Biochemist: The target is a bacterial Mutator family transposase: MSKSFVCSITEQLDPLVNEWQNRSLSAAHYPYLMTDVLYIKIREDHRVLSKSCHISIGITDEGEREIIGFMIQNEESDDTWSTFFEHLKERGLQGTELIISDAHKGLVAAIRQSFTNASWQRC

The starting nanobody, numbered sequentially, is: EVQLQASGGGFVQPGGSLRLSCAASGSTFSNYRMGWFRQAPGKEREFVSAINKSDGGRSYYADSVKGRFTISRDNSKNTVYLQMNSLRAEDTATYYCAPLLPYGYYYPYSYWGQGTQVTVSS

In silico complex, binder last:
Amino acid sequence: MSKSFVCSITEQLDPLVNEWQNRSLSAAHYPYLMTDVLYIKIREDHRVLSKSCHISIGITDEGEREIIGFMIQNEESDDTWSTFFEHLKERGLQGTELIISDAHKGLVAAIRQSFTNASWQRC
Amino acid sequence: EVQLQASGGGFVQPGGSLRLSCAASGSTFSNYRMGWFRQAPGKEREFVSAINKSDGGRSYYADSVKGRFTISRDNSKNTVYLQMNSLRAEDTATYYCAPLLPYGYYYPYSYWGQGTQVTVSS
Repeated sequence: MSKSFVCSITEQLDPLVNEWQNRSLSAAHYPYLMTDVLYIKIREDHRVLSKSCHISIGITDEGEREIIGFMIQNEESDDTWSTFFEHLKERGLQGTELIISDAHKGLVAAIRQSFTNASWQRC
Repeated sequence: EVQLQASGGGFVQPGGSLRLSCAASGSTFSNYRMGWFRQAPGKEREFVSAINKSDGGRSYYADSVKGRFTISRDNSKNTVYLQMNSLRAEDTATYYCAPLLPYGYYYPYSYWGQGTQVTVSS
């Protein structure tokens, strides 16, 4: 499969994914967040690159679960988590009281910096 | 599958008021959070307001409309409303209603129907 063909397919899907990914989060309060990283391998320019998919699931004040966003980055660090959380805040993320994640130090540090009025809890 | 029809648009002078309605059919209306969105020519569709499932449920507003717009719903009539007061030229757009689906699922814009035109002009 040529690089040109792969890019073309990706471009066909990007408008819908991009619209969903950038939708406003102001339509609800999300008292609870569950946050994790998934490691994925992507073939690009005949290379296999390992990427980190930062993801959050929000739970609304009515108890509904939503995937509120994801961000694919080259690594996982306090900087990459802070970038992801700022993306969510820029979309209007509000009302967060508790964030649940693993105990990775970089993630916990980013949570405490980005959500100063929320508690953190280990899974 | 929910089918939605927005109505109540029109021409109004700045400072005026309009009340939009959105009637739903096909599915149990009370199972859905509902939202209003708008799109002006040459701009991306933007969030306006949302309301939780119950009558009198919590309401949400974009910063640009807070204090001027009020969303409400009547589950017995399968209808959501948007009362728009103190209208400004910047509120000119086509207004759409849509269900806010679980898990952040998002219908493509083609399923949102025709919308209703609001034009605010002196």

Structural biologist: All structures and binding effects here come from computational prediction, not laboratory measurement.

Biochemist: What does R33Y+Y106P do to the nanobody? R33, in CDR1, hydrogen-bonds to the backbone of target A27, and Y106, in CDR3, lies against target W20.

Structural biologist: Predicted affinity falls sharply, and no reliable pose emerges. Tyrosine lacks arginine's charge and flexibility, while proline removes an aromatic ring and constrains the loop, so either could be responsible.

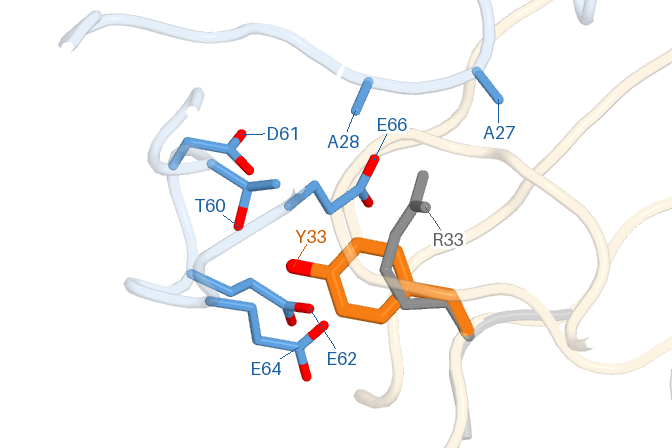
R33Y laid onto the earlier pose near target A27, E64 and E66, with the old side chain gray, the new orange and target residues blue. Here and below, any dashes link polar atoms that lie close in one sampled model; the discussion ignores those that don't recur across predictions.

Biochemist: And K53R+R58K, in CDR2? K53 touches target E62 and forms a salt bridge with E64. R58 packs against and hydrogen-bonds to target H29, and pairs with D61.

Structural biologist: It ranks far lower, with no dependable placement. Both charges are preserved, which suggests that side-chain shape or hydrogen-bond geometry matters at one or both positions.

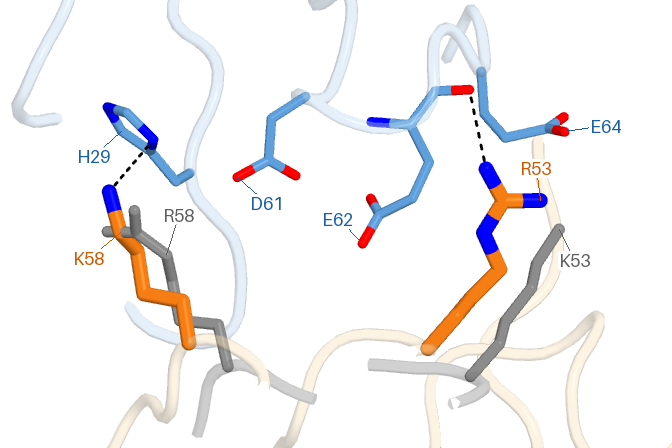
K53R+R58K with target H29, D61, E62 and E64.

Biochemist: What about P108Y+Y109W, in CDR3? P108 grazes target L16, while Y109 rests on and hydrogen-bonds to target E19.

Structural biologist: This ranks higher and becomes the running best. Y108 packs against target W20, W109 has no stable contact, and framework R45 gains a salt bridge to target E19. The added aromatic packing may help, though the substitutions aren't separated.

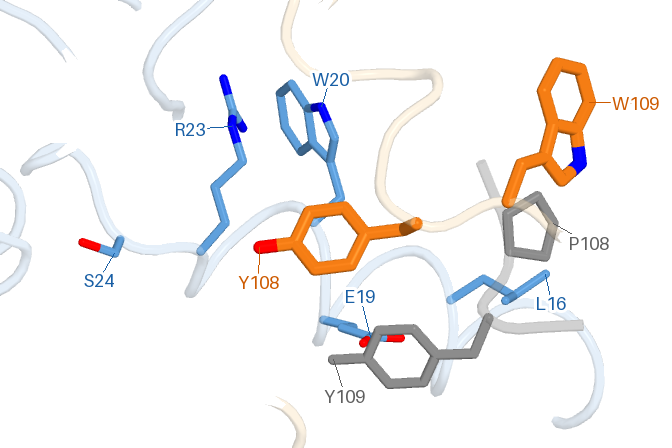
P108Y+Y109W with target L16, E19, W20 and R23.

Biochemist: From there, how does N52A+Y105L fare? N52, in CDR2, hydrogen-bonds to target D61 and lies against E62. Y105, in CDR3, has no consistent contact.

Structural biologist: It is predicted to diminish binding. A52 only brushes target E62, L105 remains disengaged, and the binder's R45 loses its salt bridge. Alanine's side chain cannot hydrogen-bond to D61, a plausible part of the cost.

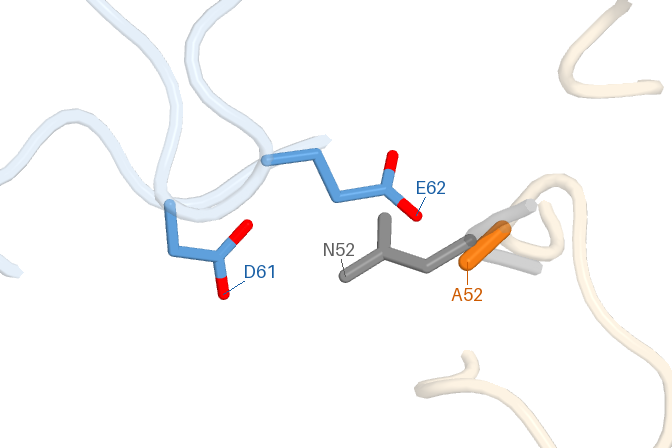
N52A beside target D61 and E62.

Biochemist: Take R58F+G104S. R58 lies against target H29 and pairs with D61, while G104, in CDR3, skims target W20 and R23.

Structural biologist: Predicted affinity drops steeply, and the pose is uncertain. Phenylalanine cannot make the salt bridge, and serine may restrict a backbone shape that glycine allows.

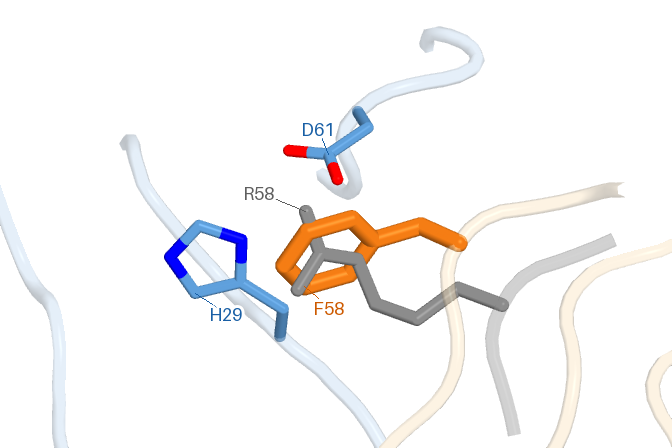
R58F near target H29 and D61.

Biochemist: What happens with N52D+Y108P? N52 has its bond to target D61 and contact with E62, and Y108 sits against target W20.

Structural biologist: The variant ranks much lower. D52 still touches target E62, now placing like charges together, and P108 makes no lasting contact. Repulsion and lost aromatic packing probably combine.

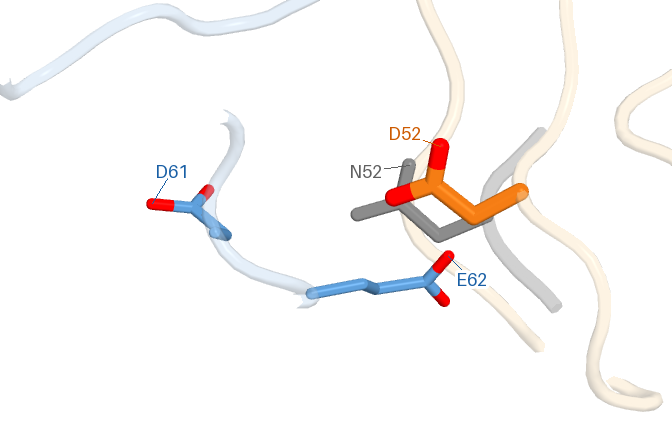
N52D beside target D61 and E62.

Biochemist: And N52T+Y108E, altering those same contacts with target D61, E62 and W20?

Structural biologist: Predicted affinity falls a long way. T52 hydrogen-bonds to target E62 instead of D61, and E108 merely grazes target L16. The binder's R33 also loses its bond to target A27. A shorter polar residue may be a poor stand-in for asparagine, but the ring at 108 is gone too.

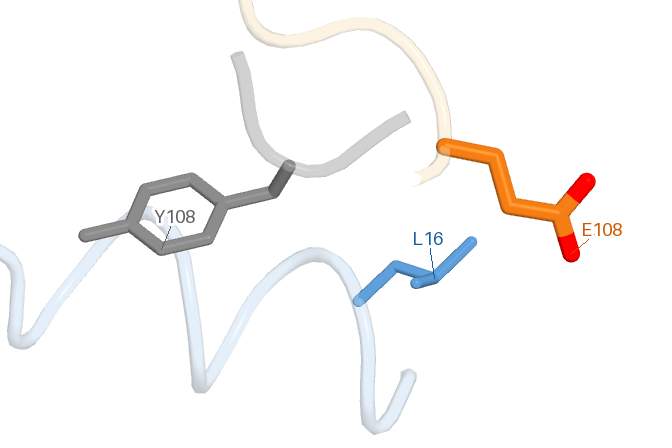
Y108E near target L16, with the old binder laid onto the new pose.

Biochemist: How about Y107E+Y108D? These CDR3 tyrosines rest on target R23 and W20, respectively.

Structural biologist: The pair is predicted to diminish binding greatly, and no trustworthy pose results. Although glutamate could in principle pair with R23, removing neighboring rings together may cost too much packing.

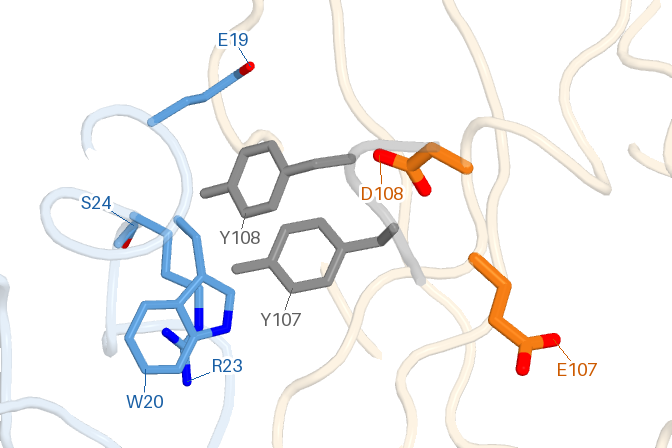
Y107E+Y108D laid onto the earlier pose near target E19, W20 and R23.

Biochemist: Consider L101G+Y108W. L101, in CDR3, has no persistent contact, and Y108 meets target W20.

Structural biologist: Predicted affinity rises, making this the running best. W108 covers target W20 and R23, G101 just reaches target E66, and the binder's R33 forms salt bridges with target E64 and E66. The broader ring may fit better, or glycine may let the loop settle differently.

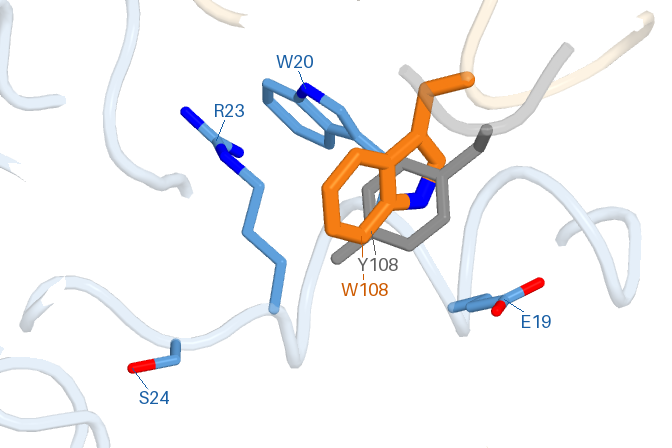
Y108W with target E19, W20, R23 and S24.

Biochemist: What does R33K+L100P do on that background? R33 holds those salt bridges to target E64 and E66, and L100, in CDR3, lightly touches target A27.

Structural biologist: It ranks far lower, without a convincing pose. Lysine keeps the charge but may span the glutamates less well than arginine's broad tip. Proline could also distort CDR3.

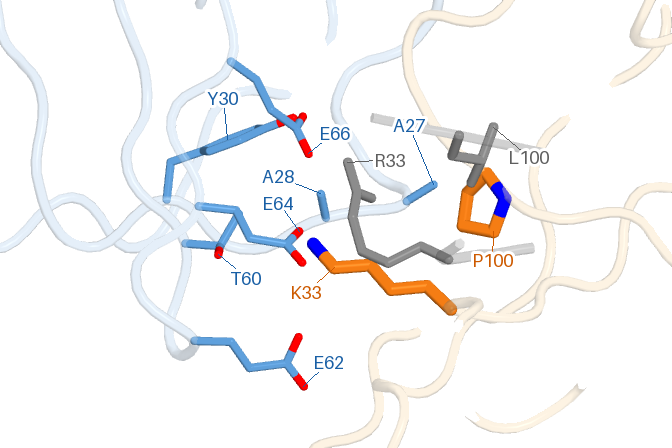
R33K+L100P near target A27, E64 and E66.

Biochemist: And R58E+W109L? R58 rests on target H29, and W109 now packs against target L16 and W20.

Structural biologist: A large fall in predicted affinity follows, and the binder cannot be placed reliably. Glutamate would bring negative charge near target D61, while leucine offers less packing surface. Either might contribute.

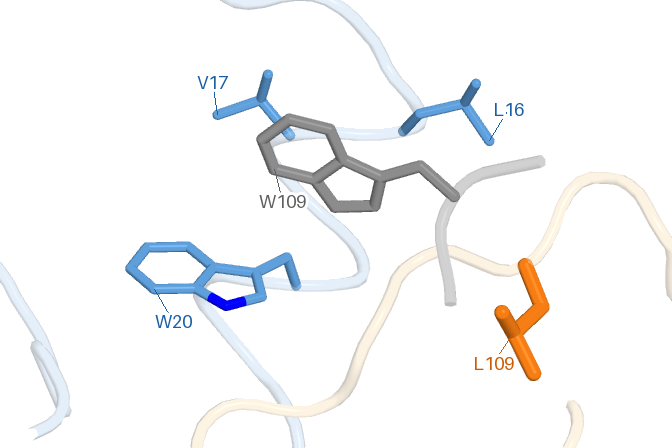
W109L laid onto the earlier pose near target L16, V17 and W20.

Biochemist: How does R33Y+S54D compare? R33 pairs with target E64 and E66, and S54, in CDR2, brushes target E62.

Structural biologist: It ranks far below the running best, and its pose is unresolved. Removing a positive charge and adding a negative one beside this acidic patch is probably unfavorable.

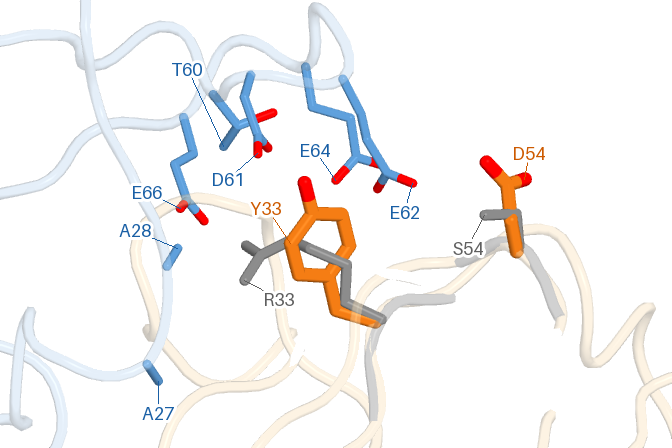
R33Y+S54D laid onto the earlier pose near target E62, E64 and E66.

Biochemist: What about W108D+W109Y? W108 covers target W20 and R23, and W109 contacts target L16 and W20.

Structural biologist: Predicted affinity is essentially unchanged, so the running best stays. D108 has no stable contact, but Y109 packs against target L16 and hydrogen-bonds to E19, and the binder's Y106 picks up target R23. These contacts may compensate, so a ring at 108 is evidently not always required.

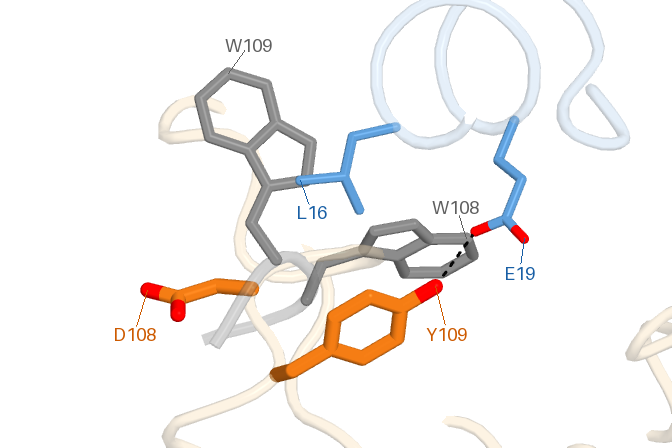
W108D+W109Y near target L16 and E19, with the old binder laid onto the new pose.

Biochemist: Take D55E+W109F. D55, in CDR2, makes no regular contact, while W109 lies on target L16 and W20.

Structural biologist: This is predicted to boost binding and becomes the running best. F109 packs against target L16, V17 and W20, while E55 stays uninvolved. The binder's S54 and Y105 gain hydrogen bonds to target E62 and E66, respectively. The smaller ring may suit the hydrophobic helix face, though an indirect effect of E55 remains possible.

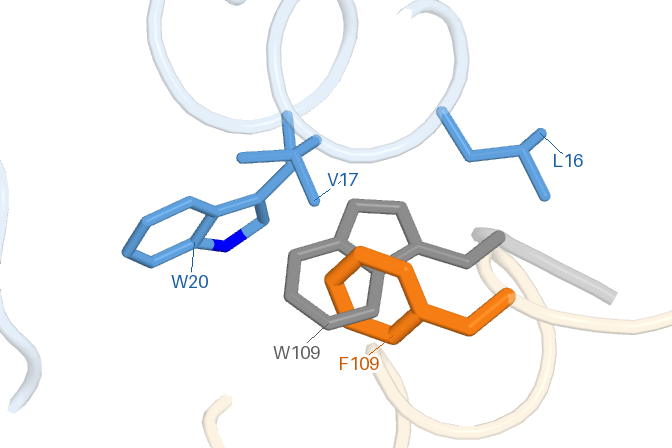
W109F with target L16, V17 and W20.

Biochemist: And N52Y+F109W? N52 bonds to target D61 and touches E62, and F109 occupies the target's L16, V17 and W20 patch.

Structural biologist: It ranks much lower, and the pose shifts. Y52 keeps those partners and adds target A28 and the H29 backbone, but W109 loses steady contact, and the binder's S54 loses its backbone bond to target E62. Since tryptophan at 109 is accommodated earlier, the bulky Y52 may be displacing the binder.

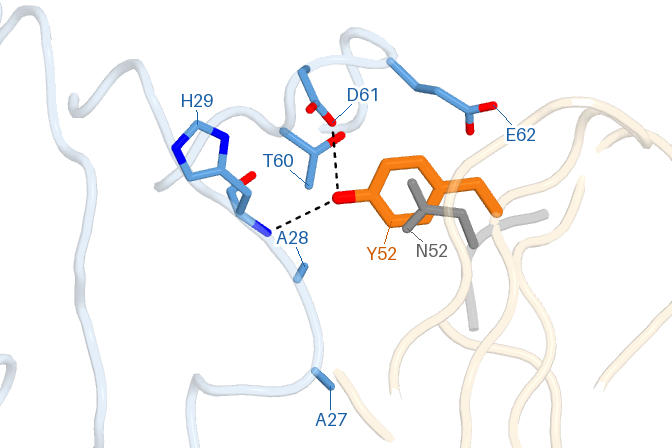
N52Y with target A28, H29, D61 and E62.

Biochemist: Which design is best overall?

Structural biologist: The one carrying D55E+L101G+P108W+Y109F, which ranks far above the start and has a confidently predicted interface: EVQLQASGGGFVQPGGSLRLSCAASGSTFSNYRMGWFRQAPGKEREFVSAINKSEGGRSYYADSVKGRFTISRDNSKNTVYLQMNSLRAEDTATYYCAPLGPYGYYYWFSYWGQGTQVTVSS

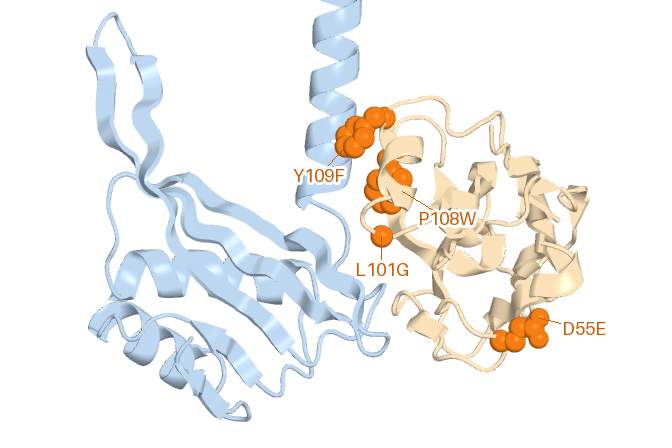
The final complex, with the target pale blue, the binder pale orange and side chains that differ from the start as orange spheres.

Biochemist: So what does this target want from a binder?

Structural biologist: The predictions favor aromatics against the target's helix: F109 on L16, V17 and W20, and W108 on E19, W20 and R23, although 108 can lose its ring in some contexts. The binder's Y105 adds packing and hydrogen bonds at target R23 and E66.

The acidic residues favor positive and neutral polar partners. Binder R33 pairs with target E64 and E66, K53 with E64, and R45 with E19, while N52 and S54 hydrogen-bond to target D61 and E62, respectively. Along the target's S24 to H29 loop, binder F47, A50, R58 and Y60 supply packing.

Avoid replacing the binder's R33, N52 or R58, even conservatively, and be wary of acids at 52, 54 or 58 and new prolines in CDR3. All such variants rank lower, though each carries another substitution, so the individual costs remain inferences.